The target was dihydroorotate dehydrogenase from Hyphomicrobiales.

Target sequence: MPTRQGEKPKMELIYKIAPAALWRQAQDRGRFDGSAVDLKDGFIHFSTAAQVEETARLHFAGLPDLVLIAVNATKLGADLRFEASRGGALFPHLYAPLPLDSVASVKRIPRGADGGHDFSGLIDAPAS

Starting nanobody, numbered sequentially rather than by an antibody scheme: QVQLQESGGGLVQAGGSLRLSCAASGSSFIFNIMGWYRQAPGKLRELVAAIASAGDTYYADSVKGRFTISRDNAKNTVYLQMNSLKAEDTAVYYCNAKLYSGGTVYDYWGQGTQVTVSS

Here is the predicted structure of the unmutated complex.
Amino acid sequence: MPTRQGEKPKMELIYKIAPAALWRQAQDRGRFDGSAVDLKDGFIHFSTAAQVEETARLHFAGLPDLVLIAVNATKLGADLRFEASRGGALFPHLYAPLPLDSVASVKRIPRGADGGHDFSGLIDAPAS
Amino acid sequence: QVQLQESGGGLVQAGGSLRLSCAASGSSFIFNIMGWYRQAPGKLRELVAAIASAGDTYYADSVKGRFTISRDNAKNTVYLQMNSLKAEDTAVYYCNAKLYSGGTVYDYWGQGTQVTVSS
């Protein structure tokens, strides 16, 4: 493990997929309280870079007008927990409203000709 | 001590309306999420609707378009307007409030109010 006790990793991005209209409302209000599913579950769901495309395929299939919100996990502190979820893998869960100053970028997620969500160029670090 | 008190339940004919209220006392907190759950006999408790402090909402598919959740942060109160009621909406409705603090979620529950929809 490269990090010491109490030391946070370097900037590491976690990702939230949300409707663009919901994100626009959050920006106008100065805080993001989560999407409908986050309110249902009681925490804000995030994905790692390796998880986010599957998240889109499983939970956002066919939905237009989505944004990809990249968040600097090191700014979230103890409110961020990695917990077992889909398939037993650890997913980032935020037990707080998202501070907007933790957001590194917001990009539209285009849809390809097949109706799928196209993540080309949206995720900073490619696998391998 | 935080107390949640529901009101507004009762007997109503199918197609009718009811408005539930839930007031929180014993706290000056604005809860991060308030919501309504329901439980019919022999069934698991299910989330019906939730609302964040800034007003964003969730609705179960079975109630979308018929139920509206709202909240008044100054009164620490959450409401559920239930329209076009159906027999399958018959249940005990429970108020829930969630507070985030230090990476922990504190859940508070009311005692429940009965809603009965007669055909």
């Amino acid at each position: 493990m490269p990090t010491r006790q109490g030391e946070k990793p370097k900037m590491e991005l976690i990702y939230k997929i949300a409707p663009a209209a919901l994100w626009r409302q959050a920006q106008d209000r100065g805080r993001f309280d989560g999407s409908a599913v986050d309110l249902k579950d009681g925490f804000i769901h995030f994905s790692t870079a390796a998880q986010v495309e599957e998240t889109a395929r499983l939970h956002f299939a066919g939905l237009p007008d989505l944004v990809l919100i990249a968040v600097n996990a090191t700014k979230l502190g103890a409110d961020l927990r990695f917990e077992a979820s889909r398939g037993g893998a650890l997913f980032p869960h935020l037990y707080a409203p998202l501070p907007l100053d933790s957001v590194a970028s917001v990009k539209r997620i285009p849809r390809g000709a097949d109706g799928g969500h196209d993540f080309s160029g949206l995720i900073d670090a490619p696998a391998s | 001590q935080v107390q949640l008190q529901e009101s507004g339940g009762g007997l109503v004919q199918a197609g009718g309306s009811l408005r539930l209220s839930c007031a929180a006392s014993g706290s000056s907190f604005i809860f991060n999420i308030m919501g309504w759950y329901r439980q019919a006999p022999g069934k698991l408790r299910e989330l019906v609707a939730a609302i964040a402090s800034a007003g964003d909402t969730y609705y179960a598919d079975s109630v979308k378009g018929r139920f509206t959740i709202s909240r008044d942060n100054a009164k620490n109160t959450v409401y559920l307007q239930m329209n076009s009621l159906k027999a399958e909406d018959t249940a005990v409705y429970y108020c829930n409030a969630k507070l985030y603090s230090g990476g922990t979620v504190y859940d508070y529950w009311g005692q429940g109010t009965q809603v009965t929809v007669s055909s």

All structures and changes in binding described here were predicted by computation, and none was measured.

The first step, D56Y+Y58V in the nanobody's CDR2, gave a far poorer predicted binder than the starting design. D56 had formed a salt bridge with target R29, while Y58 had rested against target A36 and K40. The variant could not be placed reliably on the target. Losing the charge pair, the broad aromatic ring or both may have been responsible.

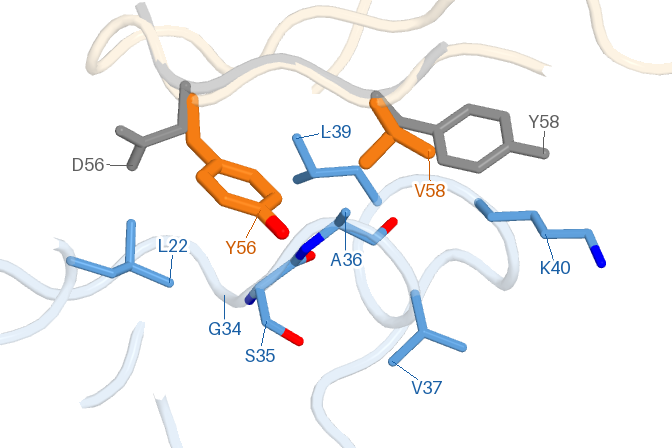
D56Y+Y58V overlaid on the earlier pose near target A36, L39 and K40, with old side chains gray, new ones orange and target residues blue. Only one of the repeated predictions is pictured each time, with dashes for its possible hydrogen bonds; the text counts only contacts that most of the models share.

With S53D+K98T, predicted affinity was also much lower. Binder S53 had made a hydrogen bond to target R31, and K98 in CDR3 had lain against target G42. An aspartate near an arginine might look attractive, but the target's acidic D33 was close too and could have repelled it. No dependable pose emerged to test that idea or to show what T98 did.

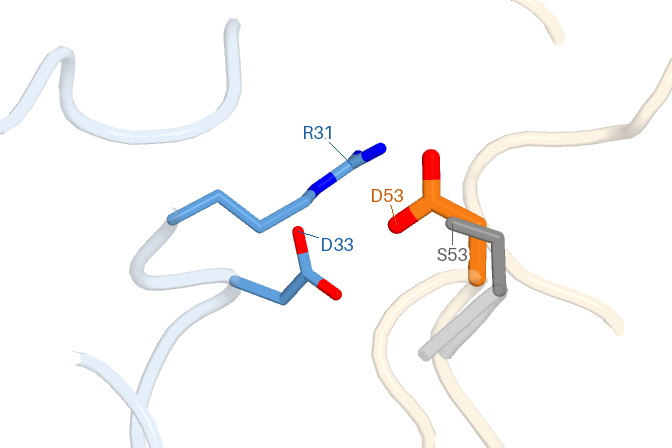
S53D superimposed on the earlier pose, beside target R31 and D33.

G55S, alone in CDR2, produced a much poorer predicted binder, so the starting design remained the current lead. G55 had made no consistent contact with the target, and the variant's placement was uncertain, leaving the loss unexplained by contacts. Glycine allows backbone angles that other residues disfavor, which this loop may have needed.

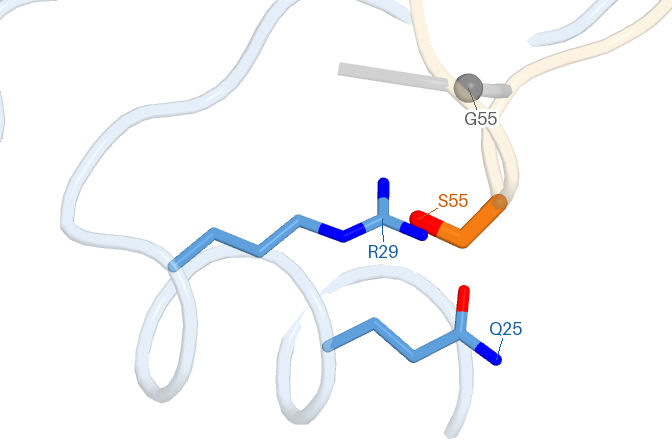
G55S laid onto the earlier pose, with target Q25 and R29.

Predicted affinity was higher after T104R+V105A in CDR3, and this variant became the current lead. T104 had lacked a stable partner, whereas R104 sat near target R81, a normally unfavorable pairing of positive charges. A105 kept the contact that valine had made with target Y95, using a smaller side chain. These contacts did not account for the gain, and neither substitution could be credited alone.

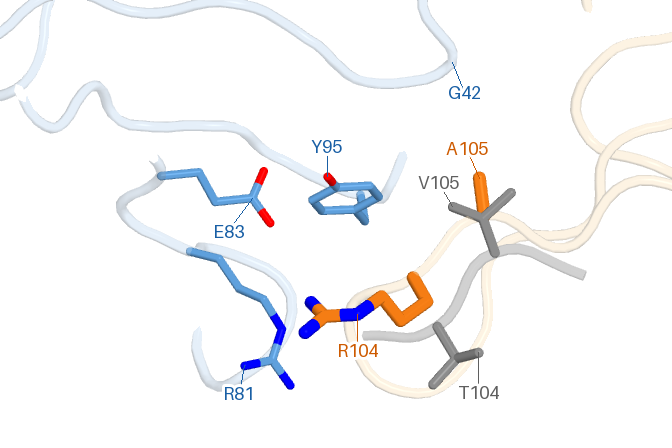
T104R+V105A with target G42, R81, E83 and Y95.

S53P+D56Y made a far poorer predicted binder than the current lead. P53 only grazed target R31 and D33, where serine had hydrogen-bonded to R31. Y56 exchanged the salt bridge to target R29 for packing against L22, S35, A36 and L39. The new packing apparently could not offset the lost polar interactions, or perhaps the constraint that proline placed on the loop.

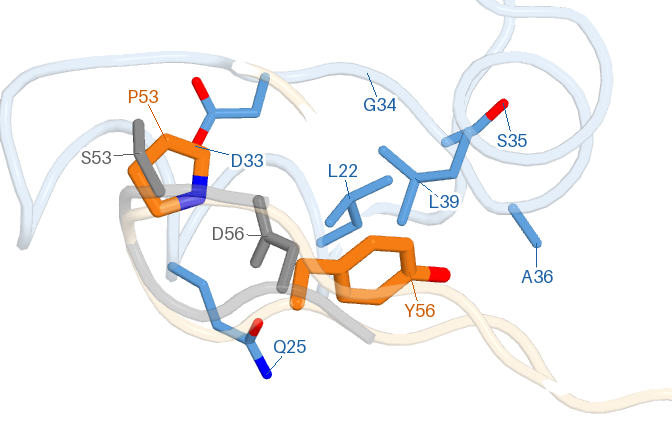
S53P+D56Y among target L22, D33, S35, A36 and L39.

The next step, G103T, sent predicted affinity far lower. The backbone of this CDR3 glycine had hydrogen-bonded to target R81, and the threonine variant had no trustworthy docked position. A branched side chain may have crowded the target or bent the backbone away from that bond.

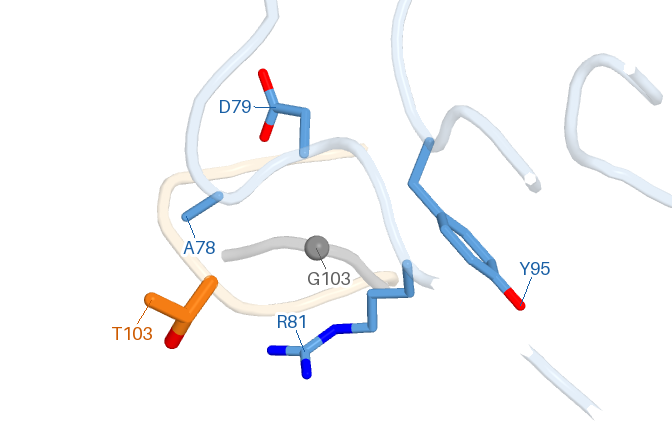
G103T overlaid on the earlier pose, near target A78, D79, R81 and Y95.

D56E+K98G was a much poorer predicted binder. D56 had paired with target R29 and K98 had touched target G42, but the new complex was too uncertain to read. Glutamate kept the negative charge while extending its reach, and glycine removed the lysine side chain altogether. Either a misplaced charge or a less supported CDR3 could have caused the loss.

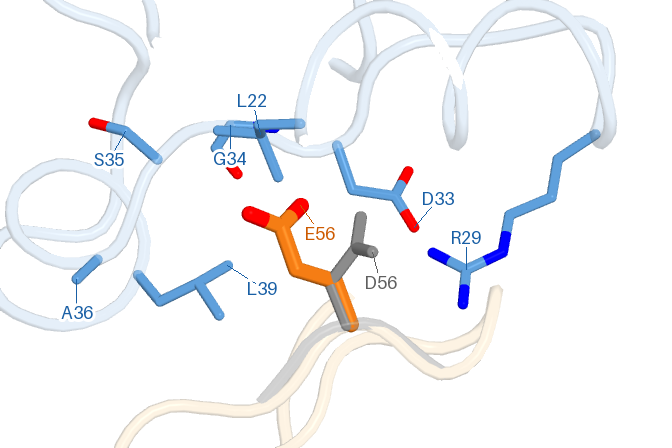
D56E superimposed on the earlier pose, with target L22, R29, D33 and L39.

Y100F in CDR3 left predicted affinity about the same, and the current lead was kept. Tyrosine had nestled against target G42, Y95, A96 and P97, and phenylalanine retained all but the P97 contact. This suggested that the ring did most of the work and the hydroxyl added little in this design.

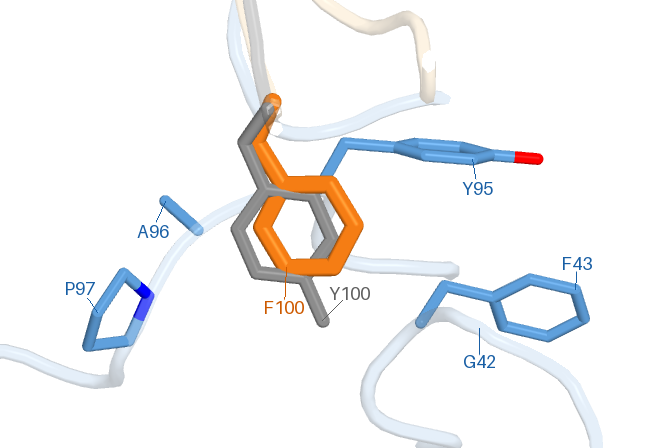
Y100F against target G42, F43, Y95, A96 and P97.

R104Q was neither a better nor a poorer predicted binder to any clear degree, so arginine stayed. Glutamine removed the positive charge near target R81 and just brushed target Y95, while binder A54 gained a backbone hydrogen bond to target R29. The even result implied that the apparent repulsion cost little, and that position 104 did not specifically need arginine.

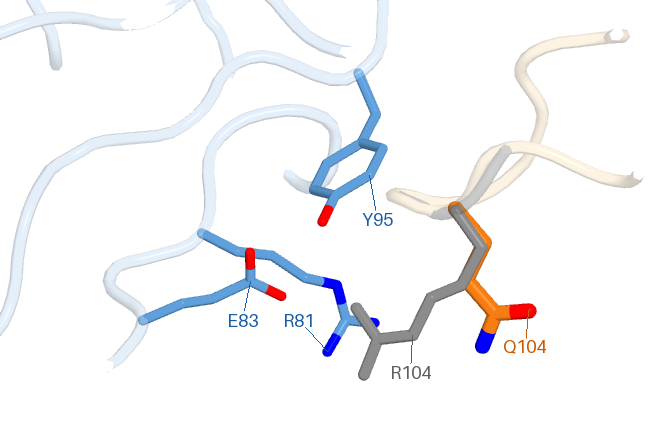
R104Q near target R81, E83 and Y95.

After Y100D, predicted affinity was far lower. The ring that had covered target G42, Y95, A96 and P97 gave way to a short, charged side chain, and no reliable binding mode was found. Since phenylalanine had been tolerated, the likely problems were the missing aromatic surface and the cost of stripping water from a carboxylate beside a largely nonpolar patch.

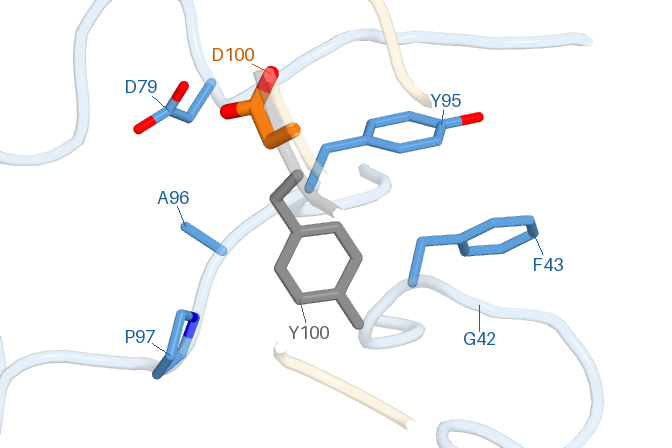
Y100D laid onto the earlier pose, beside target G42, Y95, A96 and P97.

Y100W yielded a better predicted binder and was carried forward into the current lead. Tryptophan preserved the packing against target G42, Y95, A96 and P97, reached F43 as well, and hydrogen-bonded to the backbone of G42. Its larger ring system, which carries an NH donor, probably filled the patch more completely than tyrosine or phenylalanine had.

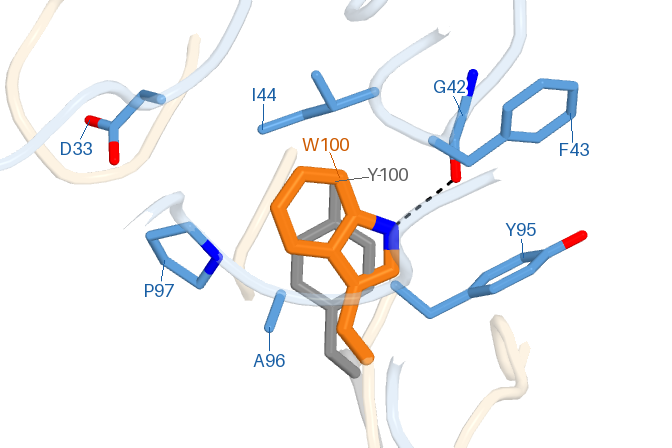
Y100W with target G42, F43, I44, Y95, A96 and P97.

For A52T+S101R, predicted affinity came out much lower. In CDR2, T52 kept alanine's contacts with target D33 and L39 and added a hydrogen bond to D33, but binder A54 lost its backbone bond to that same residue. In CDR3, S101 had lightly touched target Y95, whereas R101 found no lasting partner. The bulkier threonine may have displaced CDR2, although the arginine could also have contributed. A new hydrogen bond was no guarantee of a gain.

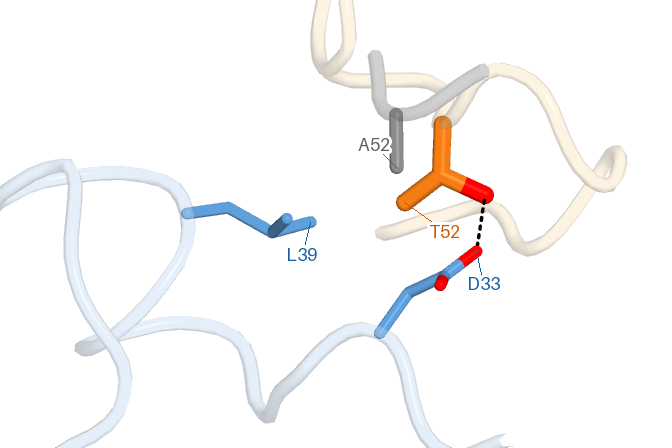
A52T beside target D33 and L39.

A52G+S53V+A54F in CDR2 gave higher predicted affinity and became the current lead. G52 kept only a faint contact with target L39, and V53 gave up serine's hydrogen bond to target R31. A54 had touched target R29 and bonded through its backbone to D33, while F54 instead spread across R29, R31 and D33. Aromatic rings can lie favorably against arginine side chains, which may have suited this surface.

Elsewhere, binder A50 met target L39, W100 reached target I44, G103 recovered its backbone bond to target R81, and D56 no longer sat close to the like charge of target D33. The benefit may therefore have come from a broader settling of the interface, and it could not be assigned to any one substitution.

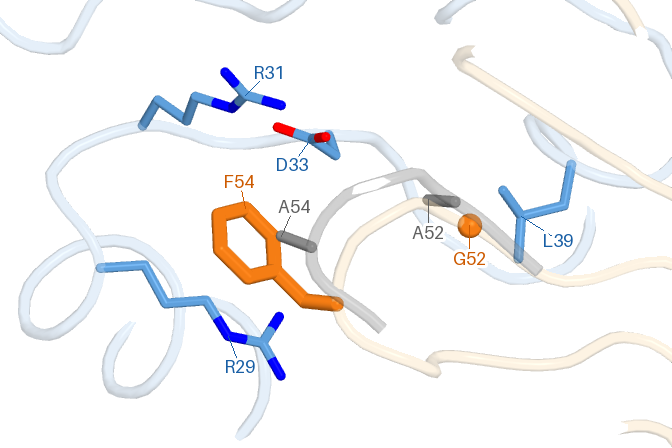
A52G+A54F with target R29, R31, D33 and L39.

The reversion W100Y made a far poorer predicted binder. Tyrosine still hydrogen-bonded to the backbone of target G42 and lay against G42, Y95, A96 and P97, but it fell short of F43 and I44. Because the hydrogen bond survived, this single substitution pointed to the extra hydrophobic reach as tryptophan's advantage.

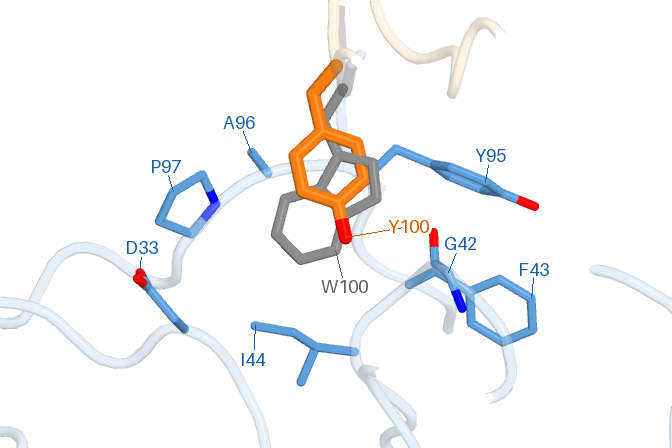
W100Y near target G42, F43, I44 and Y95.

With F54A+D56F+W100Y, predicted affinity was roughly unchanged, and the current lead stood. Y100 again lost target F43 and I44. F56 gave up the salt bridge but packed against target L22, Q25, A26, R29, F32 and D33. A54 touched target R31 and replaced the ring's other packing with backbone hydrogen bonds to R29 and D33, and the backbones of binder V53, G55 and F56 also bonded to target D33. Meanwhile, binder A50 lost target L39 and G103 lost its bond to target R81.

Since W100Y alone had been so costly, the two CDR2 substitutions together appeared to compensate by gripping the target in a different way.

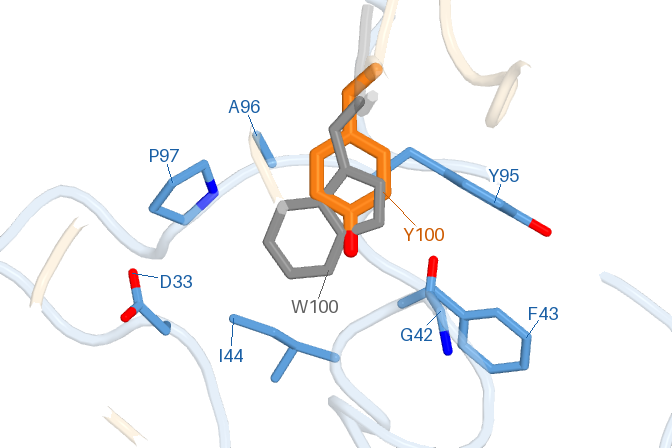
W100Y within the triple substitution, with target G42, F43, I44 and Y95.

G102H in CDR3 made no appreciable difference to predicted affinity and was not retained. Glycine had skimmed target A78 and D79, and histidine made only a glancing contact with D79. The position seemed to lie at the rim of the interface, where a larger side chain found room but little to hold.

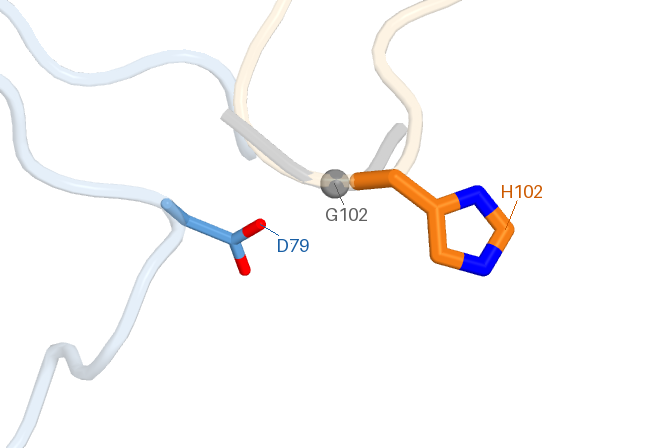
G102H beside target D79.

The best design overall carried A52G+S53V+A54F+Y100W+T104R+V105A. It was a far better predicted binder than the starting nanobody, and its interface was modelled with confidence.

Final sequence: QVQLQESGGGLVQAGGSLRLSCAASGSSFIFNIMGWYRQAPGKLRELVAAIGVFGDTYYADSVKGRFTISRDNAKNTVYLQMNSLKAEDTAVYYCNAKLWSGGRAYDYWGQGTQVTVSS

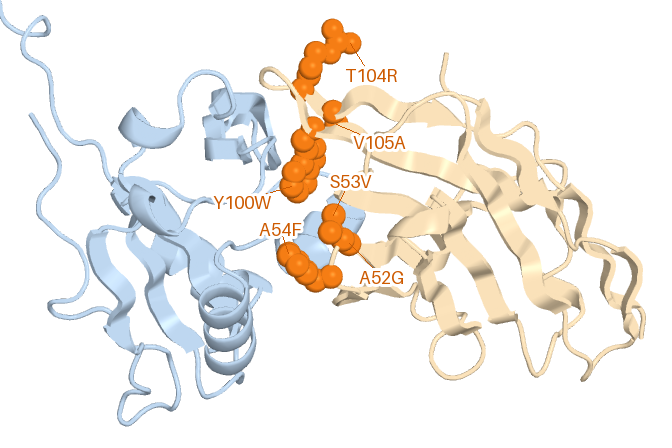
The whole final complex, with the target pale blue, the binder pale orange and the side chains that differ from the start as orange spheres.

For this target, the predictions most clearly favored a large aromatic residue at binder position 100, with tryptophan covering target G42, F43, I44, Y95, A96 and P97. Around it, they favored keeping K98 against target G42 and glycine at 103 for the backbone bond to target R81, while alanine at 105 sufficed to contact target Y95. Positions 102 and 104 were more permissive, accepting histidine and glutamine respectively.

In CDR2, the favored combination was G52, V53 and an aromatic F54 over target R29, R31 and D33, with D56 pairing with R29. That salt bridge was not indispensable, as F56 together with A54 offered a predicted alternative built on packing and backbone bonds. Binder I33 and A50 against target L39, framework L47 against target K40, and Y58 against target A36 and K40 completed the interface with nonpolar and aromatic side chains.

The predictions argued against aspartate at 100, a smaller ring there without compensation elsewhere, serine at 55 and threonine at 103. They also disfavored the variants that shortened Y58 or K98, put aspartate or proline at 53, put tyrosine or glutamate at 56, or combined T52 with R101, although those substitutions came in pairs and their individual costs remained unknown.